# Residue replacements in a nanobody designed against an acylphosphatase

The target is an acylphosphatase from Acidobacteriota.

Target sequence: MNIARRFFISGEVQGVGYRFFAQRAAARHQITGYVRNLPDGRVEVWAEGMPANIEGFKKDLATGPRLAIVEKIEEVAVEPTGQYTSFLIER

Starting nanobody, numbered sequentially along the chain: QLQLVESGGGLVQAGGSMRLSCAASGFSSDSIMGWHRQAPGKQRELVAKIIDGETYYDDSVKGRFTISRDNTKNTVYLQMNSLKVEDTAVYYCAALKWEPSFIERYWGQGTQVTVSS

Structure prediction before any mutation:
């Protein structure tokens, strides 16, 4: 059964290729949803997938691309929508 | 009490080898552990990480550096071979600690590695 999580990533995470990294990680873990930059400097990720895949994806989000420095990730359980067919970069 | 203490840095000639150690207290075996470095005037960058026995490396160090973890000693190592002057930096041990609803990163104080030509 798919679950859904909303992640808020803090640190040096904008302008370092984080959203593209997240999209490729989502593809590897069969995650649908989106990633976007927030005005406050955080990155937001919405992820839907199987529990084990969400765990693997979360570990990749914590790593980030080479120049990212992830200082904190907040995770919120949410209801899966079932409406995403891919993982999109949003503005 | 959470603590990361680096050791093993110093001066080495180019082409040489050096092993860094990071003694970690208060971190579980499922923590993401890694090494970052910061050269003068540059941003701190990821060098290597280890999670659940799987390793990841920056392209600039692949084939030359090896990260490993000894869970019985709560210690993470960075074996650095074929060192180059460009590897000169302060090396920081880092750990991400898992909490029920968030992840938080912790840093050691750093150890200097200087590679002379």
């Amino acid at each position: 059964m798919n679950i859904a999580r909303r992640f808020f990533i803090s640190g040096e995470v904008q302008g370092v290729g984080y959203r593209f990294f997240a999209q490729r990680a989502a593809a590897r873990h069969q995650i649908t949803g989106y990633v976007r930059n927030l005005p406050d400097g955080r990155v937001e990720v919405w992820a839907e997938g199987m529990p084990a895949n969400i765990e693997g994806f979360k570990k990749d989000l914590a790593t980030g691309p080479r120049l990212a420095i992830v200082e904190k990730i907040e995770e919120v359980a949410v209801e899966p929508t079932g409406q995403y067919t891919s993982f999109l970069i949003e503005r | 009490q959470l603590q990361l203490v680096e050791s093993g840095g110093g001066l080495v000639q180019a082409g040489g080898s050096m092993r860094l150690s990071c003694a970690a207290s208060g971190f579980s075996s499922d923590s993401i552990m890694g090494w970052h470095r910061q050269a003068p005037g540059k941003q701190r960058e990821l060098v290597a990480k280890i999670i659940d026995g799987e390793t990841y490396y920056d392209d600039s160090v692949k084939g030359r550096f090896t990260i490993s973890r000894d869970n019985t000693k709560n210690t993470v190592y960075l074996q650095m071979n074929s060192l180059k002057v460009e590897d000169t930096a302060v090396y920081y041990c880092a750990a991400l600690k898992w909490e029920p609803s968030f992840i938080e990163r912790y840093w050691g104080q750093g150890t200097q590695v200087t590679v002379s030509s």

All structures and effects on binding reported here come from computation rather than experiment.

## Round 1

The starting design, the first parent, receives Asp52 to Tyr in CDR2 and Ser101 to Gly in CDR3. Asp52 forms a salt bridge with target Lys59, and Ser101 shares a backbone hydrogen bond with target Glu75. Once both are in the sequence, predicted affinity is essentially unchanged, and the parent stays. Tyr52 rests against Lys59, perhaps offsetting the lost salt bridge, while Gly101 keeps a bond that needs no side chain.

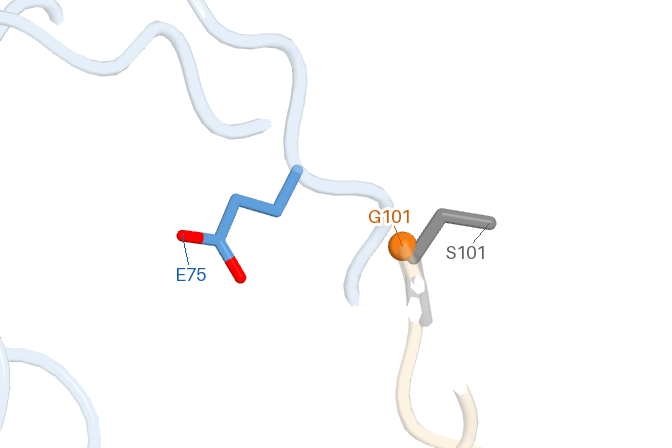
Ser101 to Gly beside target Glu75, with the old side chain gray, the new orange and target residues blue. The close-ups each come from a single predicted structure, whose polar contacts are dashed; the text follows the consensus of the predictions, so the two can differ.

## Round 2

Ser28 to Pro alters a CDR1 residue with no lasting target contact. The binder bearing it is predicted to engage the target about as tightly as the parent, which is retained. Proline makes no stable contact either, suggesting that this position matters little to the interface.

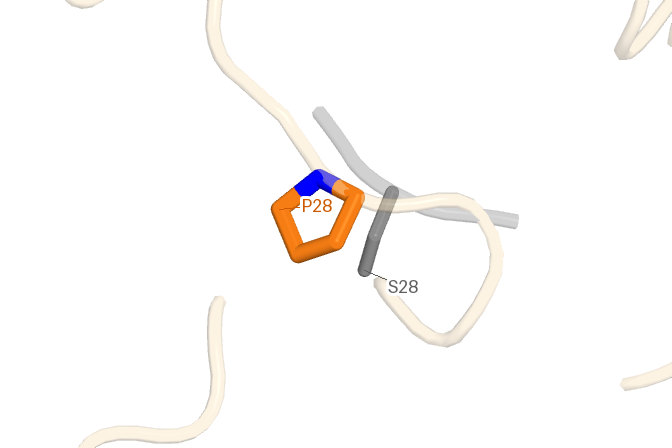
Ser28 to Pro, with no target residue near enough to draw.

## Round 3

Ile32 to Glu replaces a CDR1 side chain that grazes target Lys59 and Ala62. In the prediction, the variant performs better than the parent and takes its place. Glu32 only brushes target Thr63. An acid may suit the neighborhood of Lys59, but the contacts do not explain the gain.

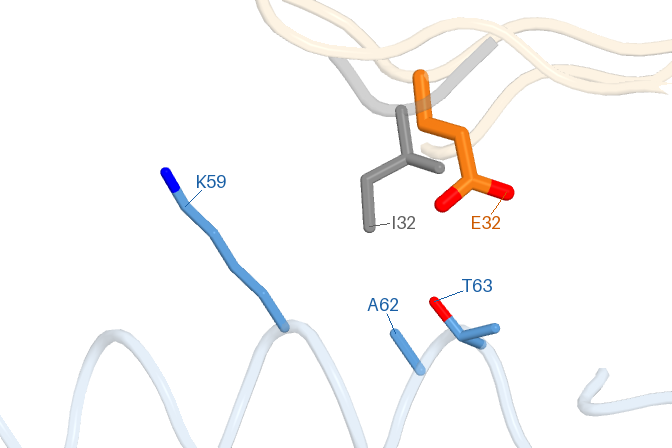
Ile32 to Glu with target Lys59, Ala62 and Thr63.

## Round 4

Glu32 to Arg is paired with Ser101 to Thr. Glu32 lightly touches target Thr63, and Ser101 bonds to the backbone of target Glu75. As a result of the pair, computed affinity is neither clearly gained nor lost, and the parent stands.

Thr101 keeps the backbone bond. Arg32 lies against target Lys59 and hydrogen-bonds to its backbone and to Thr63. Losses elsewhere, including the salt bridge from binder Asp52 to Lys59, may cancel these additions.

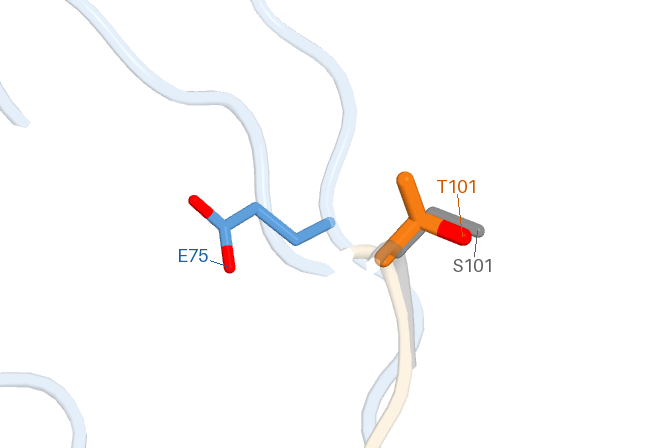
Ser101 to Thr beside target Glu75.

## Round 5

Lys49 to Asn shortens a CDR2 side chain that lies against target Thr63 and hydrogen-bonds to it. Introduced into this binder, it is a major setback for predicted binding and is dropped. The variant cannot be placed reliably on the target, so its contacts are unknown. Asparagine plausibly lacks the reach to replace lysine at the end of the target helix.

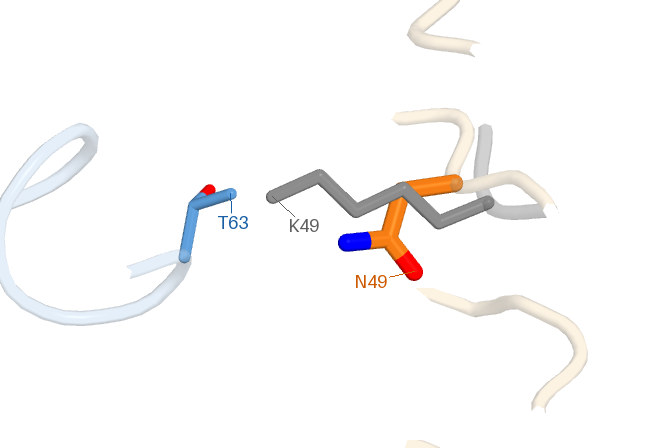
Lys49 to Asn with target Thr63.

## Round 6

Pro100 to Tyr and Phe102 to His both fall in CDR3, where Pro100 skims target Glu75 and Phe102 lies across target Lys72 and Glu74. If both were made, binding would be expected to suffer, so the parent remains. The modelled placement is uncertain. Losing proline's rigidity or substituting a smaller, more polar ring could each be responsible.

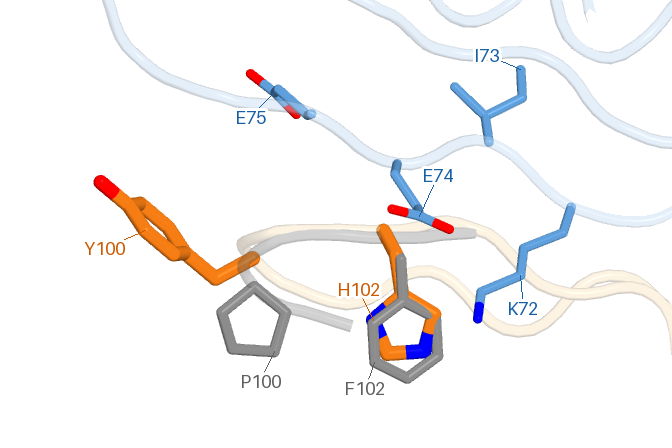
Pro100 to Tyr and Phe102 to His with target Lys72, Ile73, Glu74 and Glu75.

## Round 7

Ser101 to Thr is combined with Ile103 to Val in CDR3. The old residues pair with the backbones of target Glu75 and Ile73, respectively, and the Ile103 side chain contacts target Lys58 and Ile73. With both in the sequence, predicted affinity is higher, and the variant becomes the parent.

Both backbone bonds persist, and Val103 still rests on Ile73. Binder Trp98 gains contact with target Ala62, as does binder Glu104 with target Lys72. The smaller valine may let the loop settle closer, though neither replacement is tested alone.

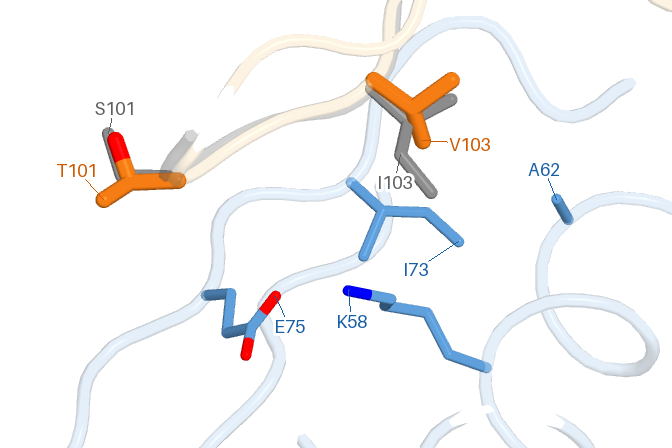
Ser101 to Thr and Ile103 to Val with target Lys58, Ala62, Ile73 and Glu75.

## Round 8

Thr101 to Ile removes the hydroxyl from the residue paired with target Glu75. The binder bearing it is modelled to engage the target less tightly than the parent and is set aside. The backbone bond survives, but binder Val103 loses its packing with target Ile73, and binder Lys49 its hydrogen bond to target Thr63, amid other shifts. A larger, nonpolar side chain may sit poorly beside the acidic Glu75.

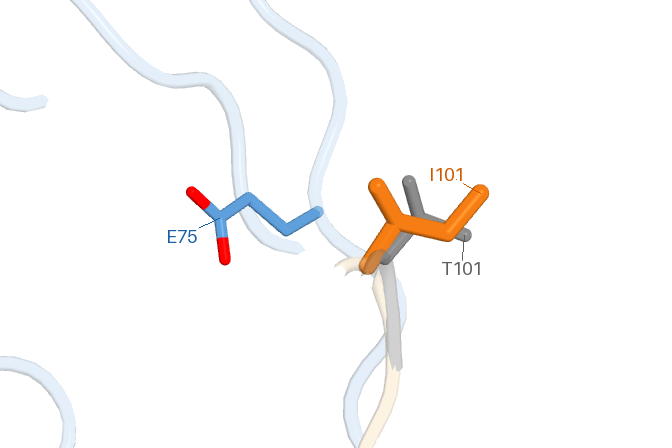
Thr101 to Ile beside target Glu75.

## Round 9

Tyr56 to Glu in CDR2 accompanies Phe102 to Tyr. Tyr56 has no regular target partner, whereas Phe102 covers target Lys72 and Glu74. Against the target, the variant is predicted to outperform the parent, and both replacements carry forward.

Tyr102 keeps the same partners, Glu56 finds none, and binder Lys49 loses its hydrogen bond to target Thr63. These contacts leave the gain unexplained, although a ring with a hydroxyl may suit a charged surface.

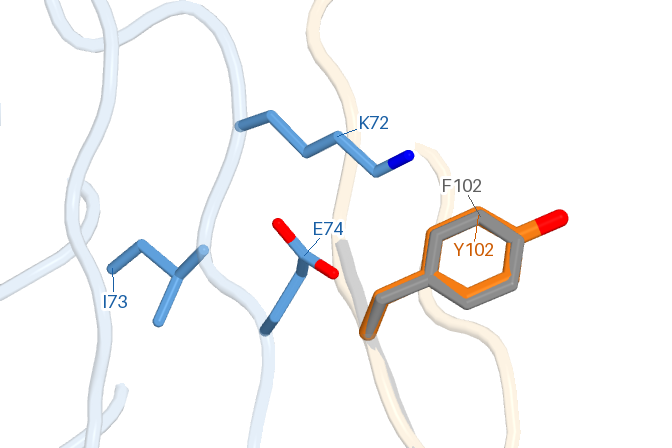
Phe102 to Tyr with target Lys72, Ile73 and Glu74.

## Round 10

Lys97 to Tyr and Glu99 to Gly change two CDR3 residues that lack stable target contacts. As a result, predicted affinity shows no real gain or loss, and neither is kept. The new residues also find no partner. Binder Tyr102 and Val103 lose their packing against the target strand, without an evident net cost.

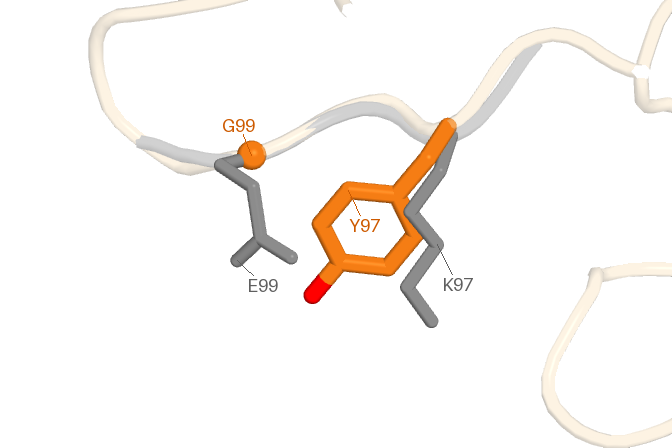
Lys97 to Tyr and Glu99 to Gly, with no target residue close enough to show.

## Round 11

Glu32 to Asp shortens the acid that brushes target Thr63, and Thr101 to Val swaps a hydroxyl for a methyl at the residue bonded to target Glu75. Together they are a severe setback for computed binding and are discarded. Asp32 has no lasting contact, while Val101 retains the backbone bond. A nonpolar residue at position 101 may again be unfavorable, but the shorter acid could also contribute.

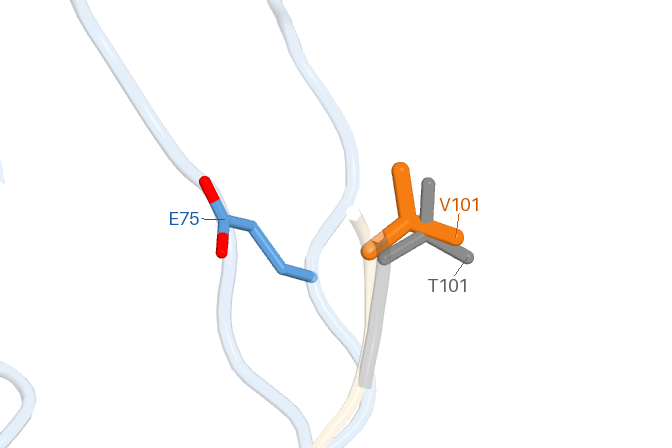
Thr101 to Val beside target Glu75.

## Round 12

Glu99 to Gly is now made alone, at a position with no steady hold on the target. With this replacement, binding is expected to be badly compromised, and the parent is kept. Gly99 gains no contact, and binder Tyr102 comes away from target Lys72 and Glu74.

Glycine may loosen CDR3. However, the same packing disappears in round 10 without penalty, so that loss is an incomplete explanation, and Lys97 to Tyr appears to compensate there.

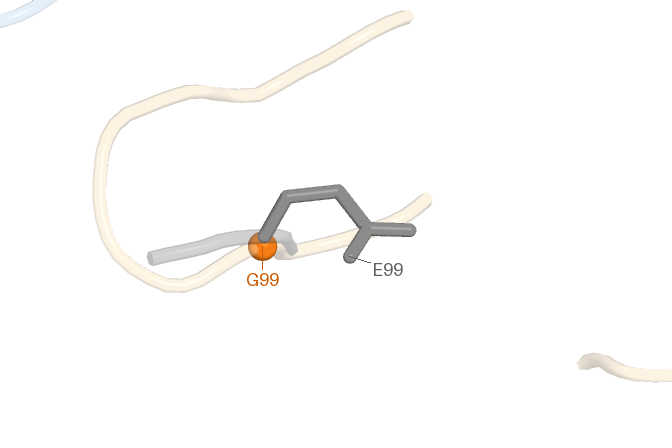
Glu99 to Gly, with no target residue within drawing range.

## Round 13

Trp98 to Phe is combined with Glu99 to Gly. In CDR3, Trp98 spans target Lys58, Lys59 and Ala62, while Glu99 has no regular partner. Once both are present, predicted affinity is lower, and the parent stays.

Phe98 reaches only Lys59 and Ala62, binder Leu96 gains contact with Ala62, and binder Tyr102 again loses its packing. Because Gly99 alone is more damaging, the decline cannot be assigned to the smaller ring.

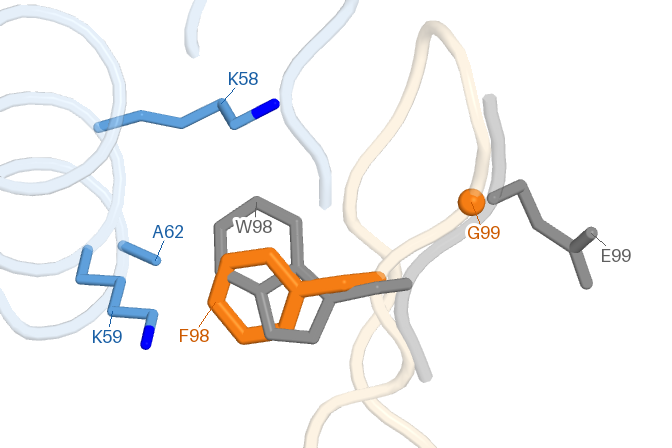
Trp98 to Phe and Glu99 to Gly with target Lys58, Lys59 and Ala62.

## Round 14

Tyr102 to Trp enlarges the ring over target Lys72 and Glu74, and Val103 to Asp charges the residue that pairs with and rests on target Ile73. The binder bearing both is predicted to engage far less tightly than the parent and is dropped. No dependable bound arrangement emerges. Burying a carboxylate against Ile73 is a likely cost, though the bulkier ring may add to it.

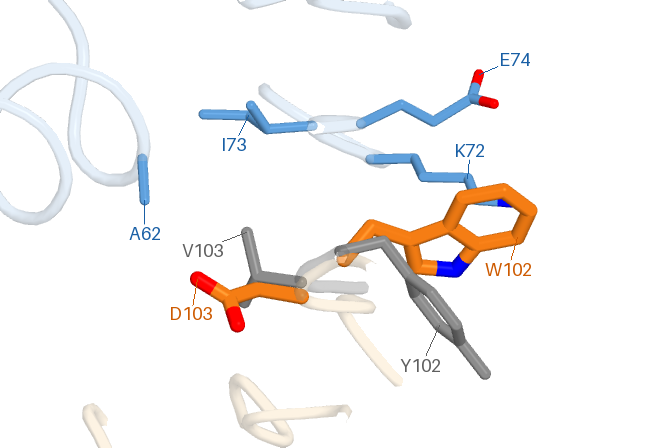
Tyr102 to Trp and Val103 to Asp, laid onto the parent's pose, with target Ala62, Lys72, Ile73 and Glu74.

## Round 15

Val103 to Trp alone enlarges the side chain facing target Ile73. In the computation, the variant performs far worse than the parent, which remains. Its position on the target is unresolved. The space between the target's helix and strand accommodates valine or isoleucine but is probably too small for an indole.

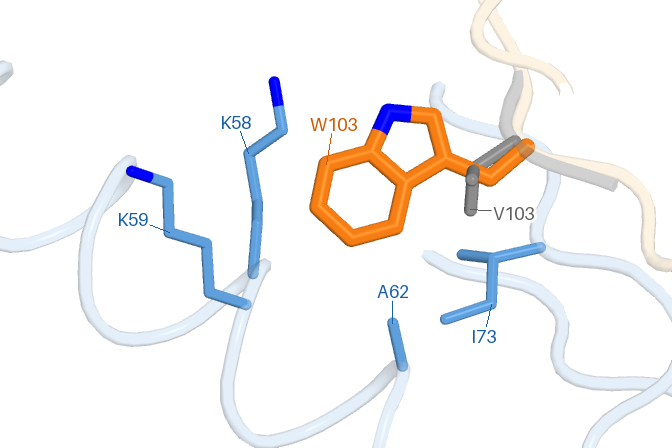
Val103 to Trp with target Lys58, Lys59, Ala62 and Ile73.

## Round 16

Trp98 to Glu removes the ring covering target Lys58, Lys59 and Ala62, while Val103 to Ile restores the starting residue against target Ile73. As a result, some predicted affinity is lost, and neither is adopted.

Glu98 forms no stable contact despite the two lysines. Ile103 keeps the backbone bond but leans on Lys58 instead of Ile73. The helix seems to favor a broad ring over a complementary charge, although the two effects are not separated.

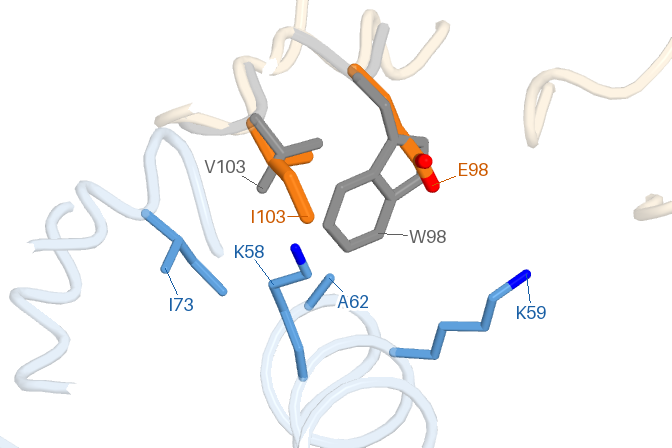
Trp98 to Glu and Val103 to Ile with target Lys58, Lys59, Ala62 and Ile73.

## Round 17

Leu96 to Arg and Glu104 to Val alter CDR3 residues with glancing contacts, the first to target Ala62 and the second to target Glu71 and Lys72. Introduced together, they are a large setback for modelled binding and are not kept. No reliable complex is obtained. Arginine may crowd the helix, and both replacements make the loop more positive near several target lysines.

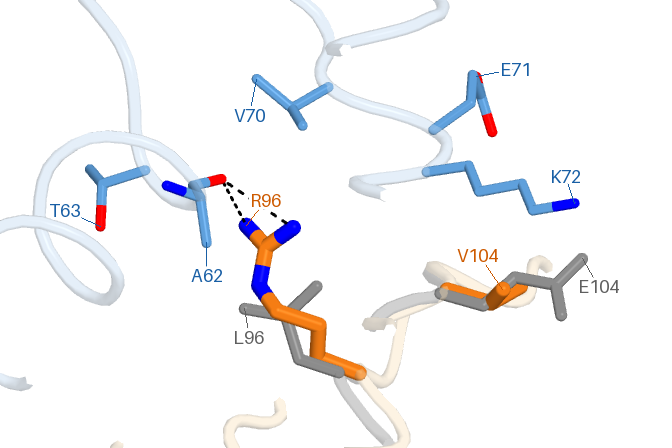
Leu96 to Arg and Glu104 to Val with target Ala62, Thr63, Val70, Glu71 and Lys72.

## Round 18

Ile51 to Trp and Glu56 to Asp both lie in CDR2, where Ile51 just reaches target Thr63 and Glu56 lacks a partner. With both made, binding is expected to improve, and the variant becomes the parent.

Trp51 lies against Thr63, and Asp56 forms a salt bridge with target Arg66 as binder Asp58 loses its own. Binder Lys49 bonds to the Thr63 backbone, and binder Leu96 meets target Ala62. Together these changes may outweigh the approach of binder Lys62 to the like-charged Arg66, but neither replacement can be credited alone.

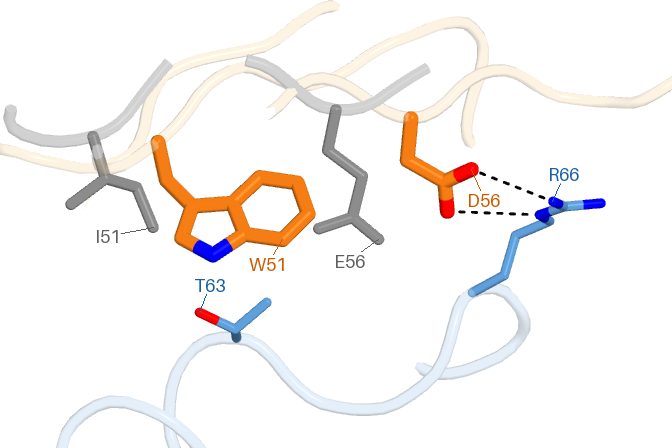
Ile51 to Trp and Glu56 to Asp with target Thr63 and Arg66.

## Round 19

Tyr102 to Ile removes the ring over target Lys72 and Glu74. Arg105 to Leu replaces a CDR3 residue that rests on target Glu71 and bonds to the backbones of target Val70 and Glu71. Once both are in the sequence, predicted affinity is far lower, and the parent stands.

Ile102 only grazes the strand. Leu105 keeps its Glu71 contacts but loses the Val70 bond, and binder Trp107 loses a hydrogen bond to Glu71. Either the missing ring or the missing guanidinium group could account for the decline.

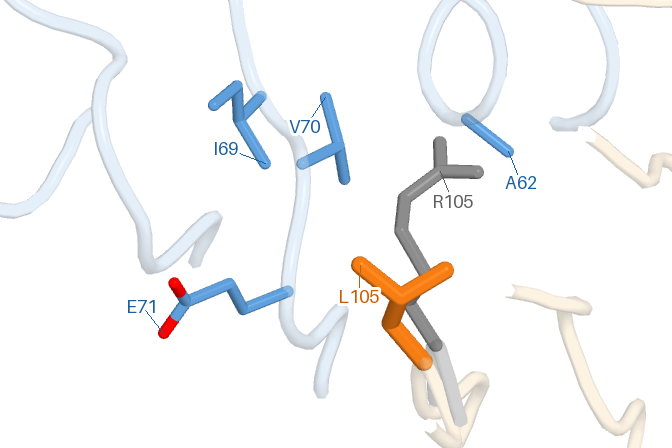
Arg105 to Leu with target Ala62, Ile69, Val70 and Glu71.

## Final design and target preferences

The best design is the round 18 variant, predicted to bind far better than the start. It carries Ile32 to Glu, Ile51 to Trp, Tyr56 to Asp, Ser101 to Thr, Phe102 to Tyr and Ile103 to Val.

Final sequence: QLQLVESGGGLVQAGGSMRLSCAASGFSSDSEMGWHRQAPGKQRELVAKIWDGETDYDDSVKGRFTISRDNTKNTVYLQMNSLKVEDTAVYYCAALKWEPTYVERYWGQGTQVTVSS

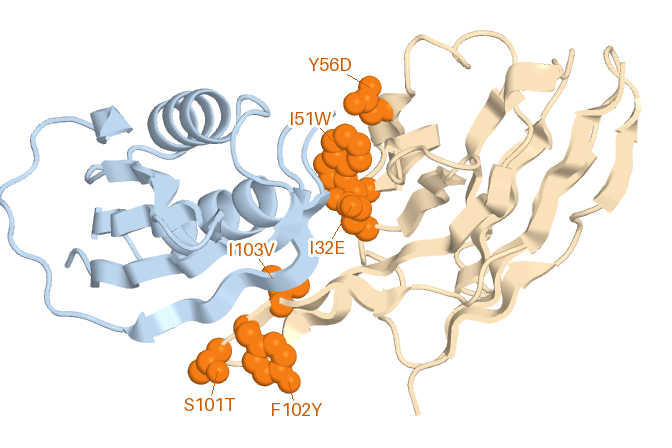
The final complex, with the target pale blue, the binder pale orange and side chains that differ from the start as orange spheres.

The predictions favor a CDR3 that runs alongside the target strand, with binder positions 101, 103 and 105 pairing through their backbones with target Glu75, Ile73 and Glu71. The preferred side chains are small and polar at 101, phenylalanine or tyrosine at 102, and compact and hydrophobic at 103. Arginine at 105 adds a bond to target Val70.

On the target helix, the models favor broad rings, with binder Trp98 over Lys58, Lys59 and Ala62 and binder Trp51 on Thr63. Binder Glu32 and the long Lys49 both hydrogen-bond to Thr63 in the final model. Binder Asp56 and Asp59 complement target Arg66, while framework His36 and Trp107 cover target Ile69.

Single replacements argue against asparagine at binder position 49, glycine alone at 99, isoleucine at 101 and tryptophan at 103. Less certainly, paired replacements disfavor acids at 98 or 103, arginine at 96, and aliphatic side chains at 102, 104 or 105.